# Shaping a nanobody against mitochondrial oligoribonuclease

The nanobody covers a patch of helix, strand and loop on an ecdysozoan mitochondrial oligoribonuclease, where hydrophobic side chains lie among charged ones. All structures and effects on binding described here are computed, not measured.

Target: MSQMVGKMGRLVWIDCEMTGLDHEKQTLVEIAVILTDKDLNILDFLANETVKQACPLAGNSVHLDRRFIAKYMPRLDKHLHYRIVDVSTIKELAARWYPKEFKKAPLKRQTHRALDDIRESIEELRYYRSSIFHQ

Starting nanobody and first lead: QVQLVETGGGSVQAGDSLTLSCAASERIDSIVVMGWYRQVPGKEREPVAALYLDTGAINYADSVEGRFTISRDNAKNTMYLRMSSLKPEDTAVYYCAALDISSNPYLFSYWGQGTQVTVSS

Here is the predicted structure of the unmutated complex.
């Protein structure tokens, strides 16, 4: 089996913690990056483990992180696929169409630590995969 | 492994200038952010300035904007922080940091040991 087949469906999870209310003058406080396979298993993050433009960016409200990355770290932005996997979109749809399952979603600690936030986002998506998506 | 070494700290009077240096032990192309942080004992570390290497963009904390200037010398792998119009509230230990996107990026990947800046009235 080719190395490309083993890398299909991988996601790059990023959470950026930034200062300030003005997104034009944000200073990076913390960043975490986690790589997962298509089944949301966490993989070791090593240099050169992602194929250029093959991995969507994942997270909660991750369009905000994408905006920051595109503005300040275009090498990272151009390495990612242009699409995103935003768990917040899934949450919004679950609240509207699956309110019973939405109310049972795991509670988040809101520690504002980038790594904890990513791990919680991955767990949230795993919850929705098992509760509202057909297996 | 990259090591960062800060120099240039010291004791000065309010209104004086100082220039801090952050020398990196080697060049790493995958570094995307370099920055300065400071910490007053008993308080949390706070960002002072960030240099975004892909674009050359520079952001400053509101408390230092207009007084501090970040710059770099790629040939020497050195980042500088020129601090002018220093105030007593600028008294802190100053750290440099670098984010390398090819390593574990839970926080800035590399930190210096810090250099003391003391500003007297």
């Amino acid at each position: 089996m080719s190395q490309m087949v083993g890398k299909m469906g991988r996601l790059v999870w990023i959470d950026c913690e930034m200062t300030g209310l003005d997104h034009e003058k944000q200073t990076l406080v913390e960043i975490a990056v986690i790589l997962t396979d298509k089944d949301l298993n966490i993989l070791d993050f090593l240099a050169n483990e992602t194929v250029k433009q093959a991995c969507p960016l994942a997270g909660n409200s991750v369009h905000l992180d994408r905006r920051f990355i595109a503005k300040y770290m275009p090498r990272l932005d151009k390495h990612l696929h242009y699409r995103i996997v935003d768990v917040s979109t899934i949450k919004e749809l679950a609240a509207r169409w699956y309110p019973k399952e939405f109310k049972k979603a795991p509670l988040k600690r809101q520690t504002h630590r980038a790594l904890d936030d990513i791990r919680e986002s991955i767990e949230e998506l795993r919850y929705y995969r098992s509760s509202i998506f057909h297996q | 492994q990259v090591q960062l070494v800060e120099t240039g700290g010291g004791s000065v009077q309010a209104g004086d200038s100082l220039t801090l240096s952050c020398a990196a032990s080697e060049r790493i192309d995958s570094i995307v952010v370099m920055g300065w942080y400071r910490q007053v004992p008993g308080k949390e570390r706070e960002p002072v300035a960030a240099l975004y290497l892909d674009t050359g963009a520079i952001n400053y904390a509101d408390s230092v904007e207009g007084r501090f200037t970040i710059s770099r010398d790629n040939a020497k792998n050195t980042m500088y922080l020129r601090m002018s119009s220093l105030k007593p509230e600028d008294t802190a230990v100053y750290y440099c940091a670098a984010l390398d996107i090819s390593s574990n990026p839970y926080l800035f990947s590399y930190w210096g040991q810090g250099t003391q800046v003391t500003v007297s009235s």

Numbering is sequential along each chain, not by antibody convention.

## I31→K + N59→Q

Binder I31 in CDR1 hydrogen-bonds through its backbone to target R75; N59 in CDR2 bonds to target Y72 and the Q26 backbone. The mutant is predicted to impair binding severely. No reliable pose emerges, leaving the cause open.

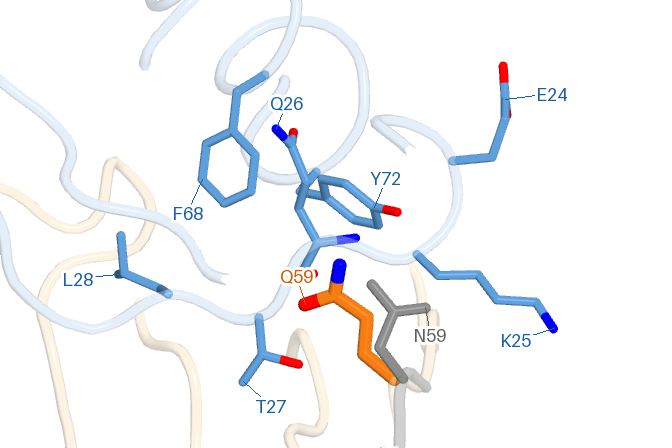
N59→Q overlaid on the earlier pose, with the old side chain gray, the new orange, and target residues including K25, Q26 and Y72 blue. Throughout, dashed lines are the polar contacts of just the one model drawn; only those that persist from model to model count as bonds in the text.

## V32→L + T55→V + Y106→R

These binder residues, one per CDR, touch target M73, P74 and L115, respectively. The calculation favors the mutant, which becomes the current lead. L32 adds target R75 and V55 adds Y72, while R106 only grazes the surface. Extra nonpolar packing may explain the gain, though no mutation is isolated.

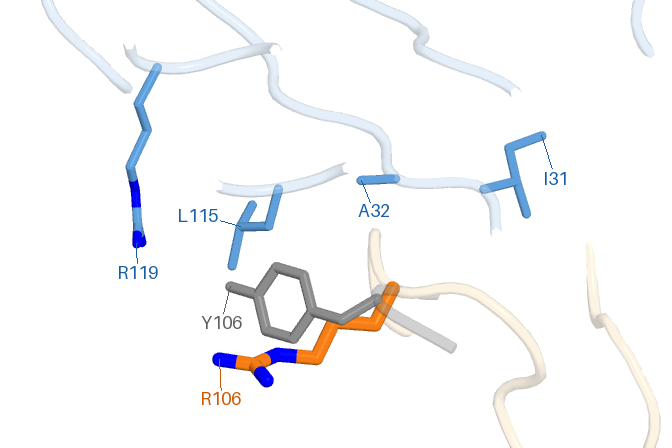
Y106→R beside target I31, A32 and L115.

## Y52→F + V55→W + N104→V

In CDR2, Y52 bonds to the target's L28 backbone and contacts F68 and Y72, while V55 rests on Y72 and P74. N104 in CDR3 skims target L46. By the model, this mutant is far less likely to bind. F52 loses the hydrogen bond, W55 trades target Y72 for the K71 backbone, and V104 meets target H79. Tryptophan may be too bulky here.

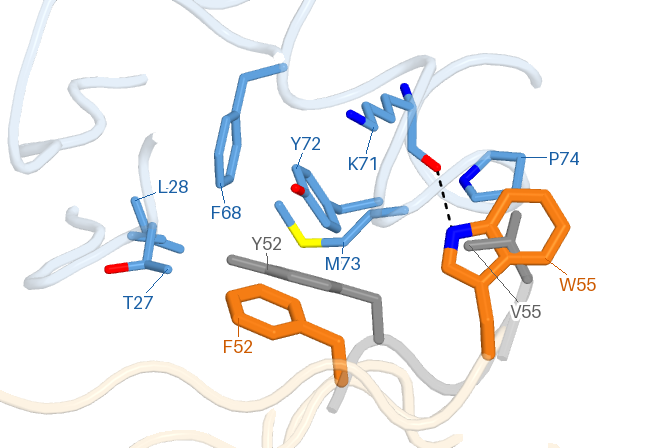
Y52→F + V55→W near target L28, K71, Y72 and P74.

## V33→F + Y52→F

Binder V33 in CDR1 touches target M73, and Y52 bonds to the target's L28 backbone. Predicted binding is essentially unchanged, and the current lead stays. F33 meets target L28, while F52 retains F68 and Y72. The hydroxyl seems dispensable, unless new contacts offset its loss.

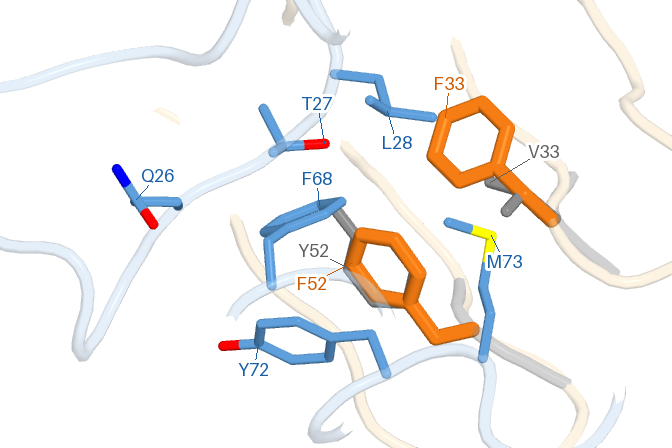
V33→F + Y52→F among target L28, F68, Y72 and M73.

## L32→Q + V33→T + R106→Q

Binder L32 and V33 both cover target M73, whereas R106 makes little contact. The calculation strongly disfavors the mutant and cannot place it reliably. Polar side chains probably suit the nonpolar methionine poorly.

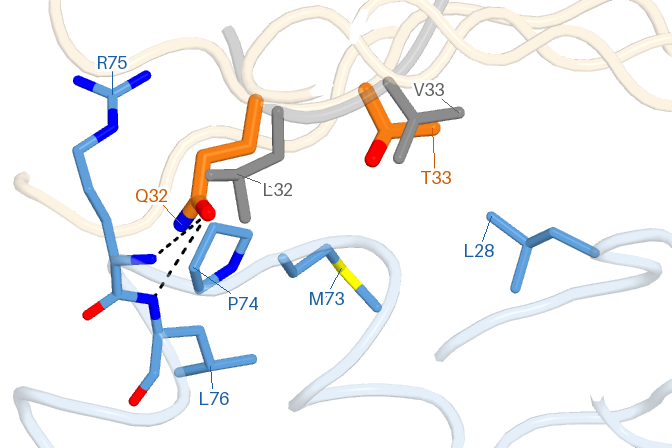
L32→Q + V33→T beside target M73 and R75.

## V33→I + V55→F + N104→L

Binder V33 contacts target M73, V55 lies against Y72 and P74, and N104 brushes L46. Binding is predicted to suffer greatly, with no credible pose. A second aromatic at binder position 55 suggests crowding, although the other mutations could be responsible.

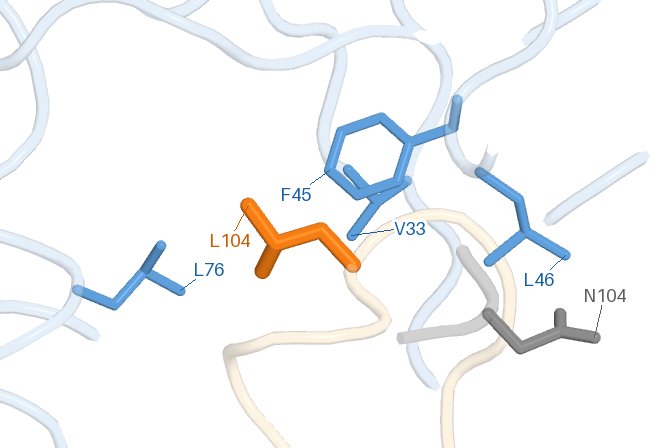
N104→L overlaid on the earlier pose, near target V33, F45 and L46.

## Y52→F + D54→G

Binder Y52 bonds to the target's L28 backbone; D54, also in CDR2, holds target R75 by a salt bridge and a bond to its backbone. The model finds binding far less likely and gives no dependable pose. Since Y52→F is tolerated alongside V33→F, the lost carboxylate is the likelier cause.

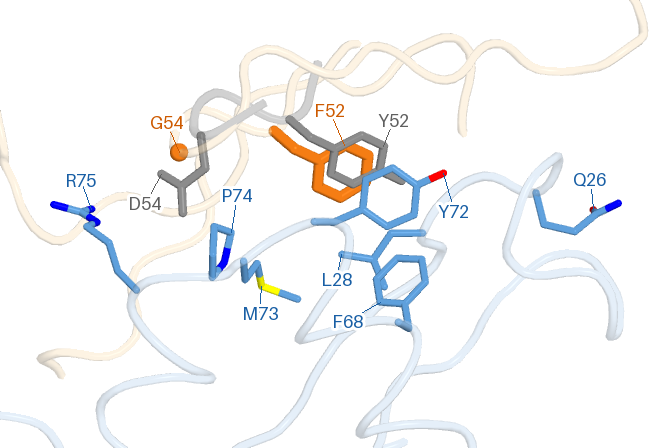
Y52→F + D54→G near target L28, Y72 and R75.

## Y52→F + P105→G

Binder Y52 bonds to the target's L28 backbone, and P105 in CDR3 sits against target V33 and F45. This pair is predicted to improve binding and gives the current lead. The pose shifts: F52 contacts target L28, Y72 and M73, and the G105 backbone bonds to target T50. Replacing proline frees an amide and adds flexibility, plausibly allowing this pairing.

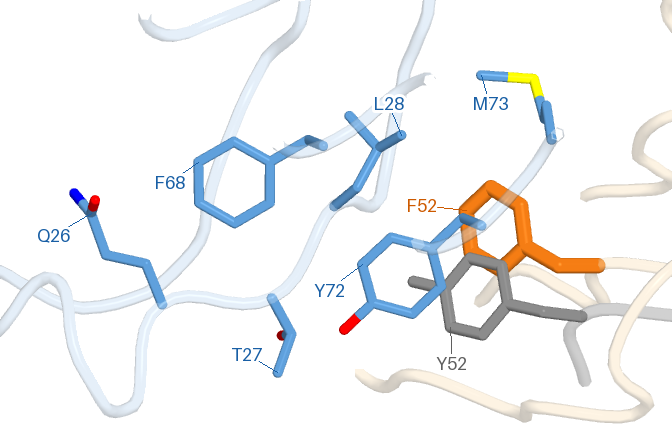
Y52→F among target L28, Y72 and M73.

## D54→L + N104→A + R106→I

Binder D54 pairs with target R75, while N104 and R106 now engage target E49 by hydrogen bond and salt bridge, respectively. The mutant is heavily disfavored by the calculation. Its placement is uncertain, presumably because nonpolar side chains cannot satisfy either charged partner.

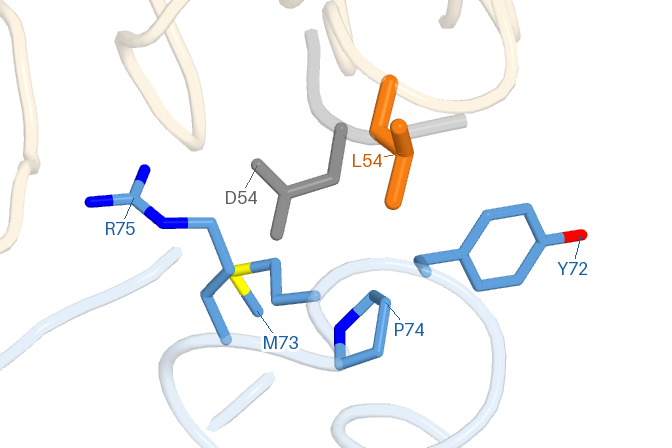
D54→L beside target P74 and R75.

## N104→V + G105→K

Binder N104 bonds to target E49, and G105 to T50. These mutations are predicted to impair binding. In a shifted pose, V104 meets target V33 and K105 meets F45, packing that apparently fails to repay the lost hydrogen bonds.

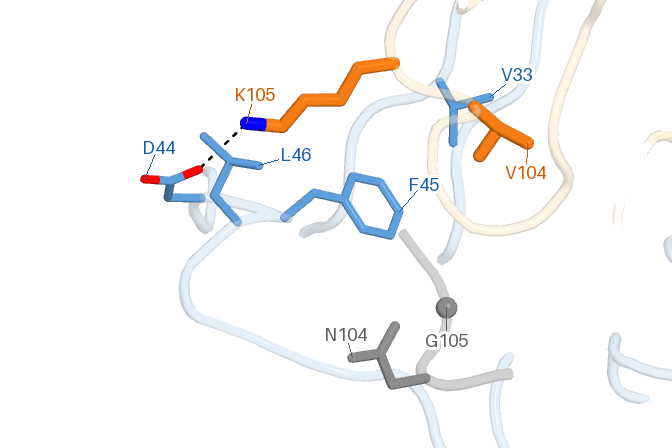
N104→V + G105→K near target V33 and F45, with the old binder overlaid on the new pose.

## V55→E + G105→A

Binder V55 covers target Y72 and P74, while G105 pairs with T50. Binding becomes much less likely, by the model. A105 preserves the T50 bonds, but E55 scarcely reaches target K71 and Y72. Charge at a nonpolar contact is the more plausible culprit.

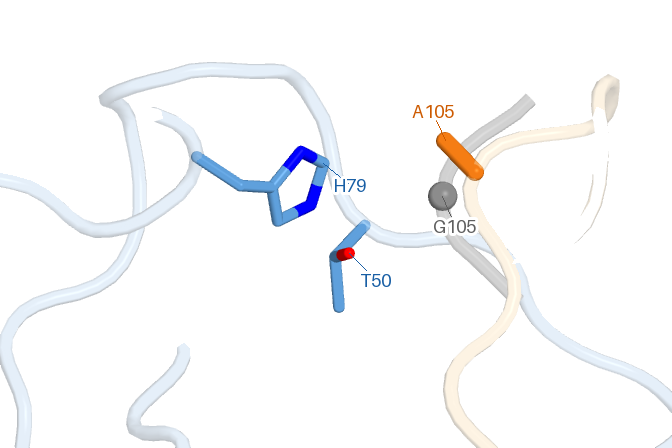
G105→A beside target T50 and H79.

## V33→P + N59→M + I101→G

Binder V33 touches target M73, N59 bonds to target Y72 and the L28 backbone, and I101 in CDR3 contacts target H79. The calculation sharply disfavors this combination, yielding no trustworthy pose. Methionine lacks asparagine's hydrogen-bonding amide, and proline and glycine may unsettle the loops.

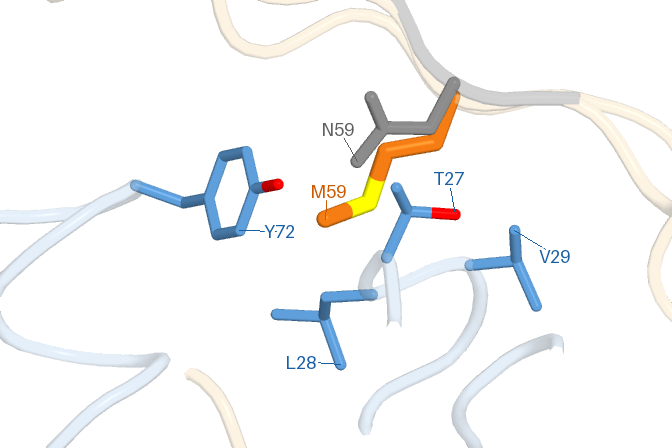
N59→M overlaid on the earlier pose, near target T27, L28 and Y72.

## V33→F + I101→L

Binder V33 lies against target M73, and I101 against H79. The mutant is more likely to bind, by the model, and becomes the current lead. F33 reaches target I31 on a strand, L101 keeps H79, and framework Y37 gains a bond to the target's V29 backbone. The ring's reach may help in this pose, though leucine could contribute.

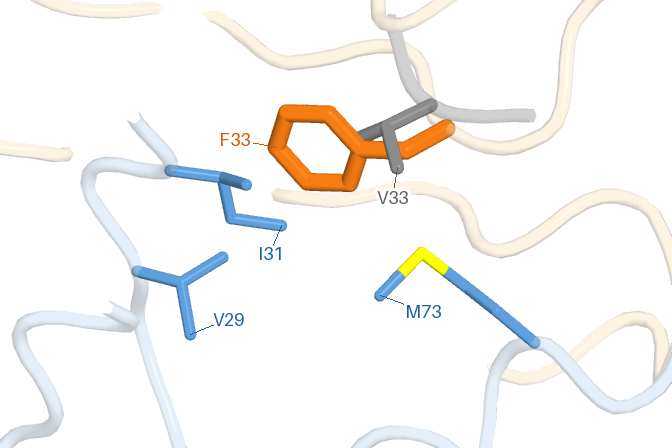
V33→F near target V29, I31 and M73.

## F33→I + F52→I

Binder F33 contacts target I31, and F52 contacts F68 and Y72. The prediction is for impaired binding. I33 keeps target I31 and adds M73, but I52 loses F68, and neighboring CDR2 contacts lapse. The target's aromatic pair seems to prefer a ring.

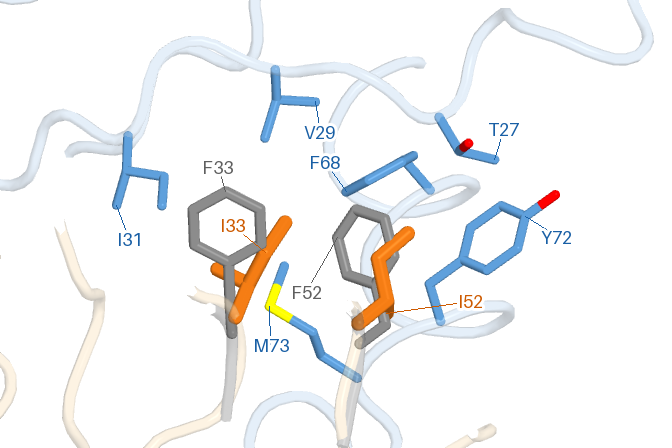
F33→I + F52→I among target I31, F68, Y72 and M73.

## N104→H + R106→V

Binder N104 bonds to target E49; R106 forms a salt bridge with it and bonds to target N48 and the F45 and L46 backbones. The calculation disfavors the mutant. H104 makes only glancing contact and V106 merely rests on E49, so the lost polar network is the probable cost.

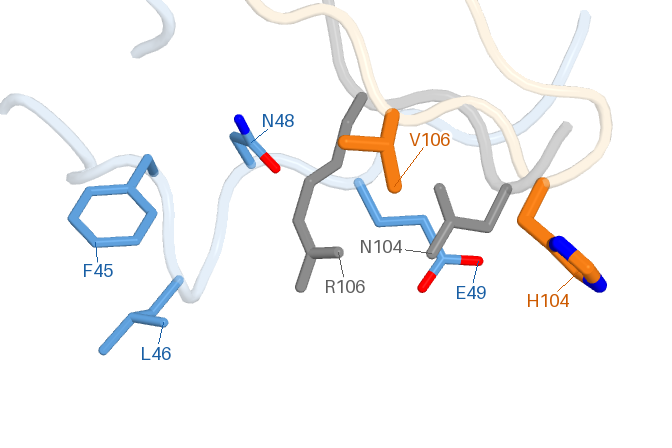
N104→H + R106→V beside target F45, L46, N48 and E49.

## D54→N + L107→M

Binder D54 pairs with target R75, and L107 in CDR3 nestles against target V33 and L76. A large loss of binding is predicted. N54 keeps the bond to the R75 backbone without the salt bridge, while M107 moves to target V12 and N48. Either lost charge or displaced packing could be responsible.

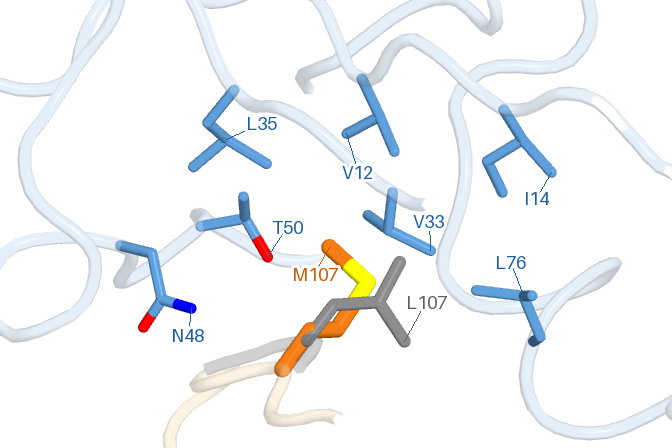
L107→M near target V12, V33, N48 and L76.

## L101→E + N104→D

Binder L101 touches target H79, and N104 bonds to target E49. The model makes this mutant far less likely to bind. The pose shifts, with E101 bonding to H79 and D104 nearly leaving E49, perhaps through repulsion between carboxylates.

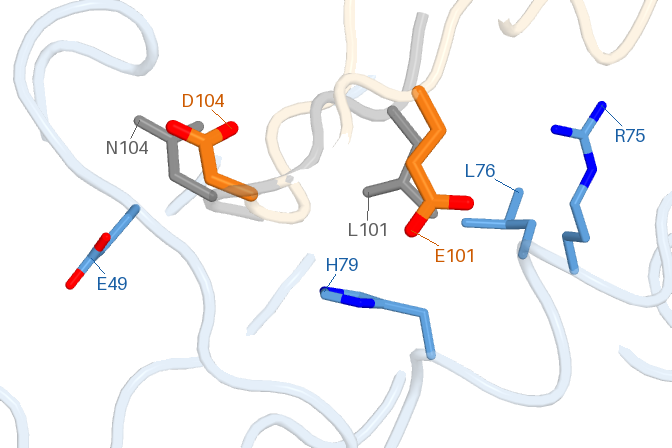
L101→E + N104→D near target E49 and H79.

## What the target asks of a binder

The best design carries V32→L + V33→F + Y52→F + T55→V + I101→L + P105→G + Y106→R. It is predicted to bind far better than the starting nanobody, with moderate confidence in the modelled interface.

Final sequence: QVQLVETGGGSVQAGDSLTLSCAASERIDSILFMGWYRQVPGKEREPVAALFLDVGAINYADSVEGRFTISRDNAKNTMYLRMSSLKPEDTAVYYCAALDLSSNGRLFSYWGQGTQVTVSS

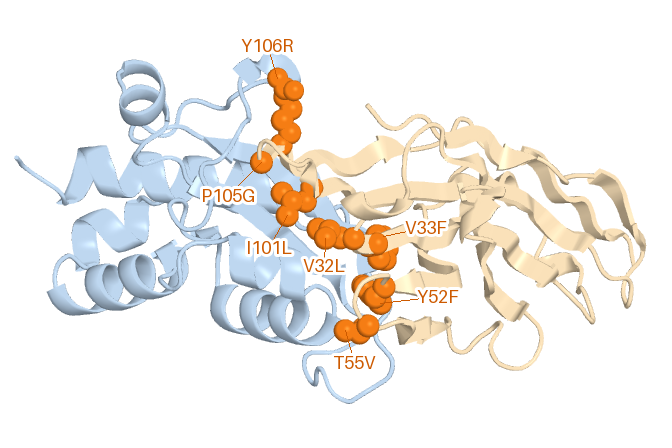
The final complex, with the target pale blue, the binder pale orange and the mutated side chains as orange spheres.

The predictions favor a hydrophobic center with two polar anchors. In the center, binder L32 covers target M73 and L76, F33 meets target I31, and an aromatic at 52 faces F68 and Y72. Compact V55 suits target Y72 and P74, while binder leucines 101 and 107 rest on target H79 and on V33 and L76.

One anchor is acidic binder D54, which holds target R75 together with the CDR1 backbone. The other lies in CDR3, where N104 and R106 engage target E49 and G105 pairs with T50.

The calculation disfavors mutants that weaken either anchor, put polar residues at binder positions 32, 33 or 101, place bulk or charge at 55, or replace N59. Because every mutant combines mutations, these preferences at individual positions remain inferences.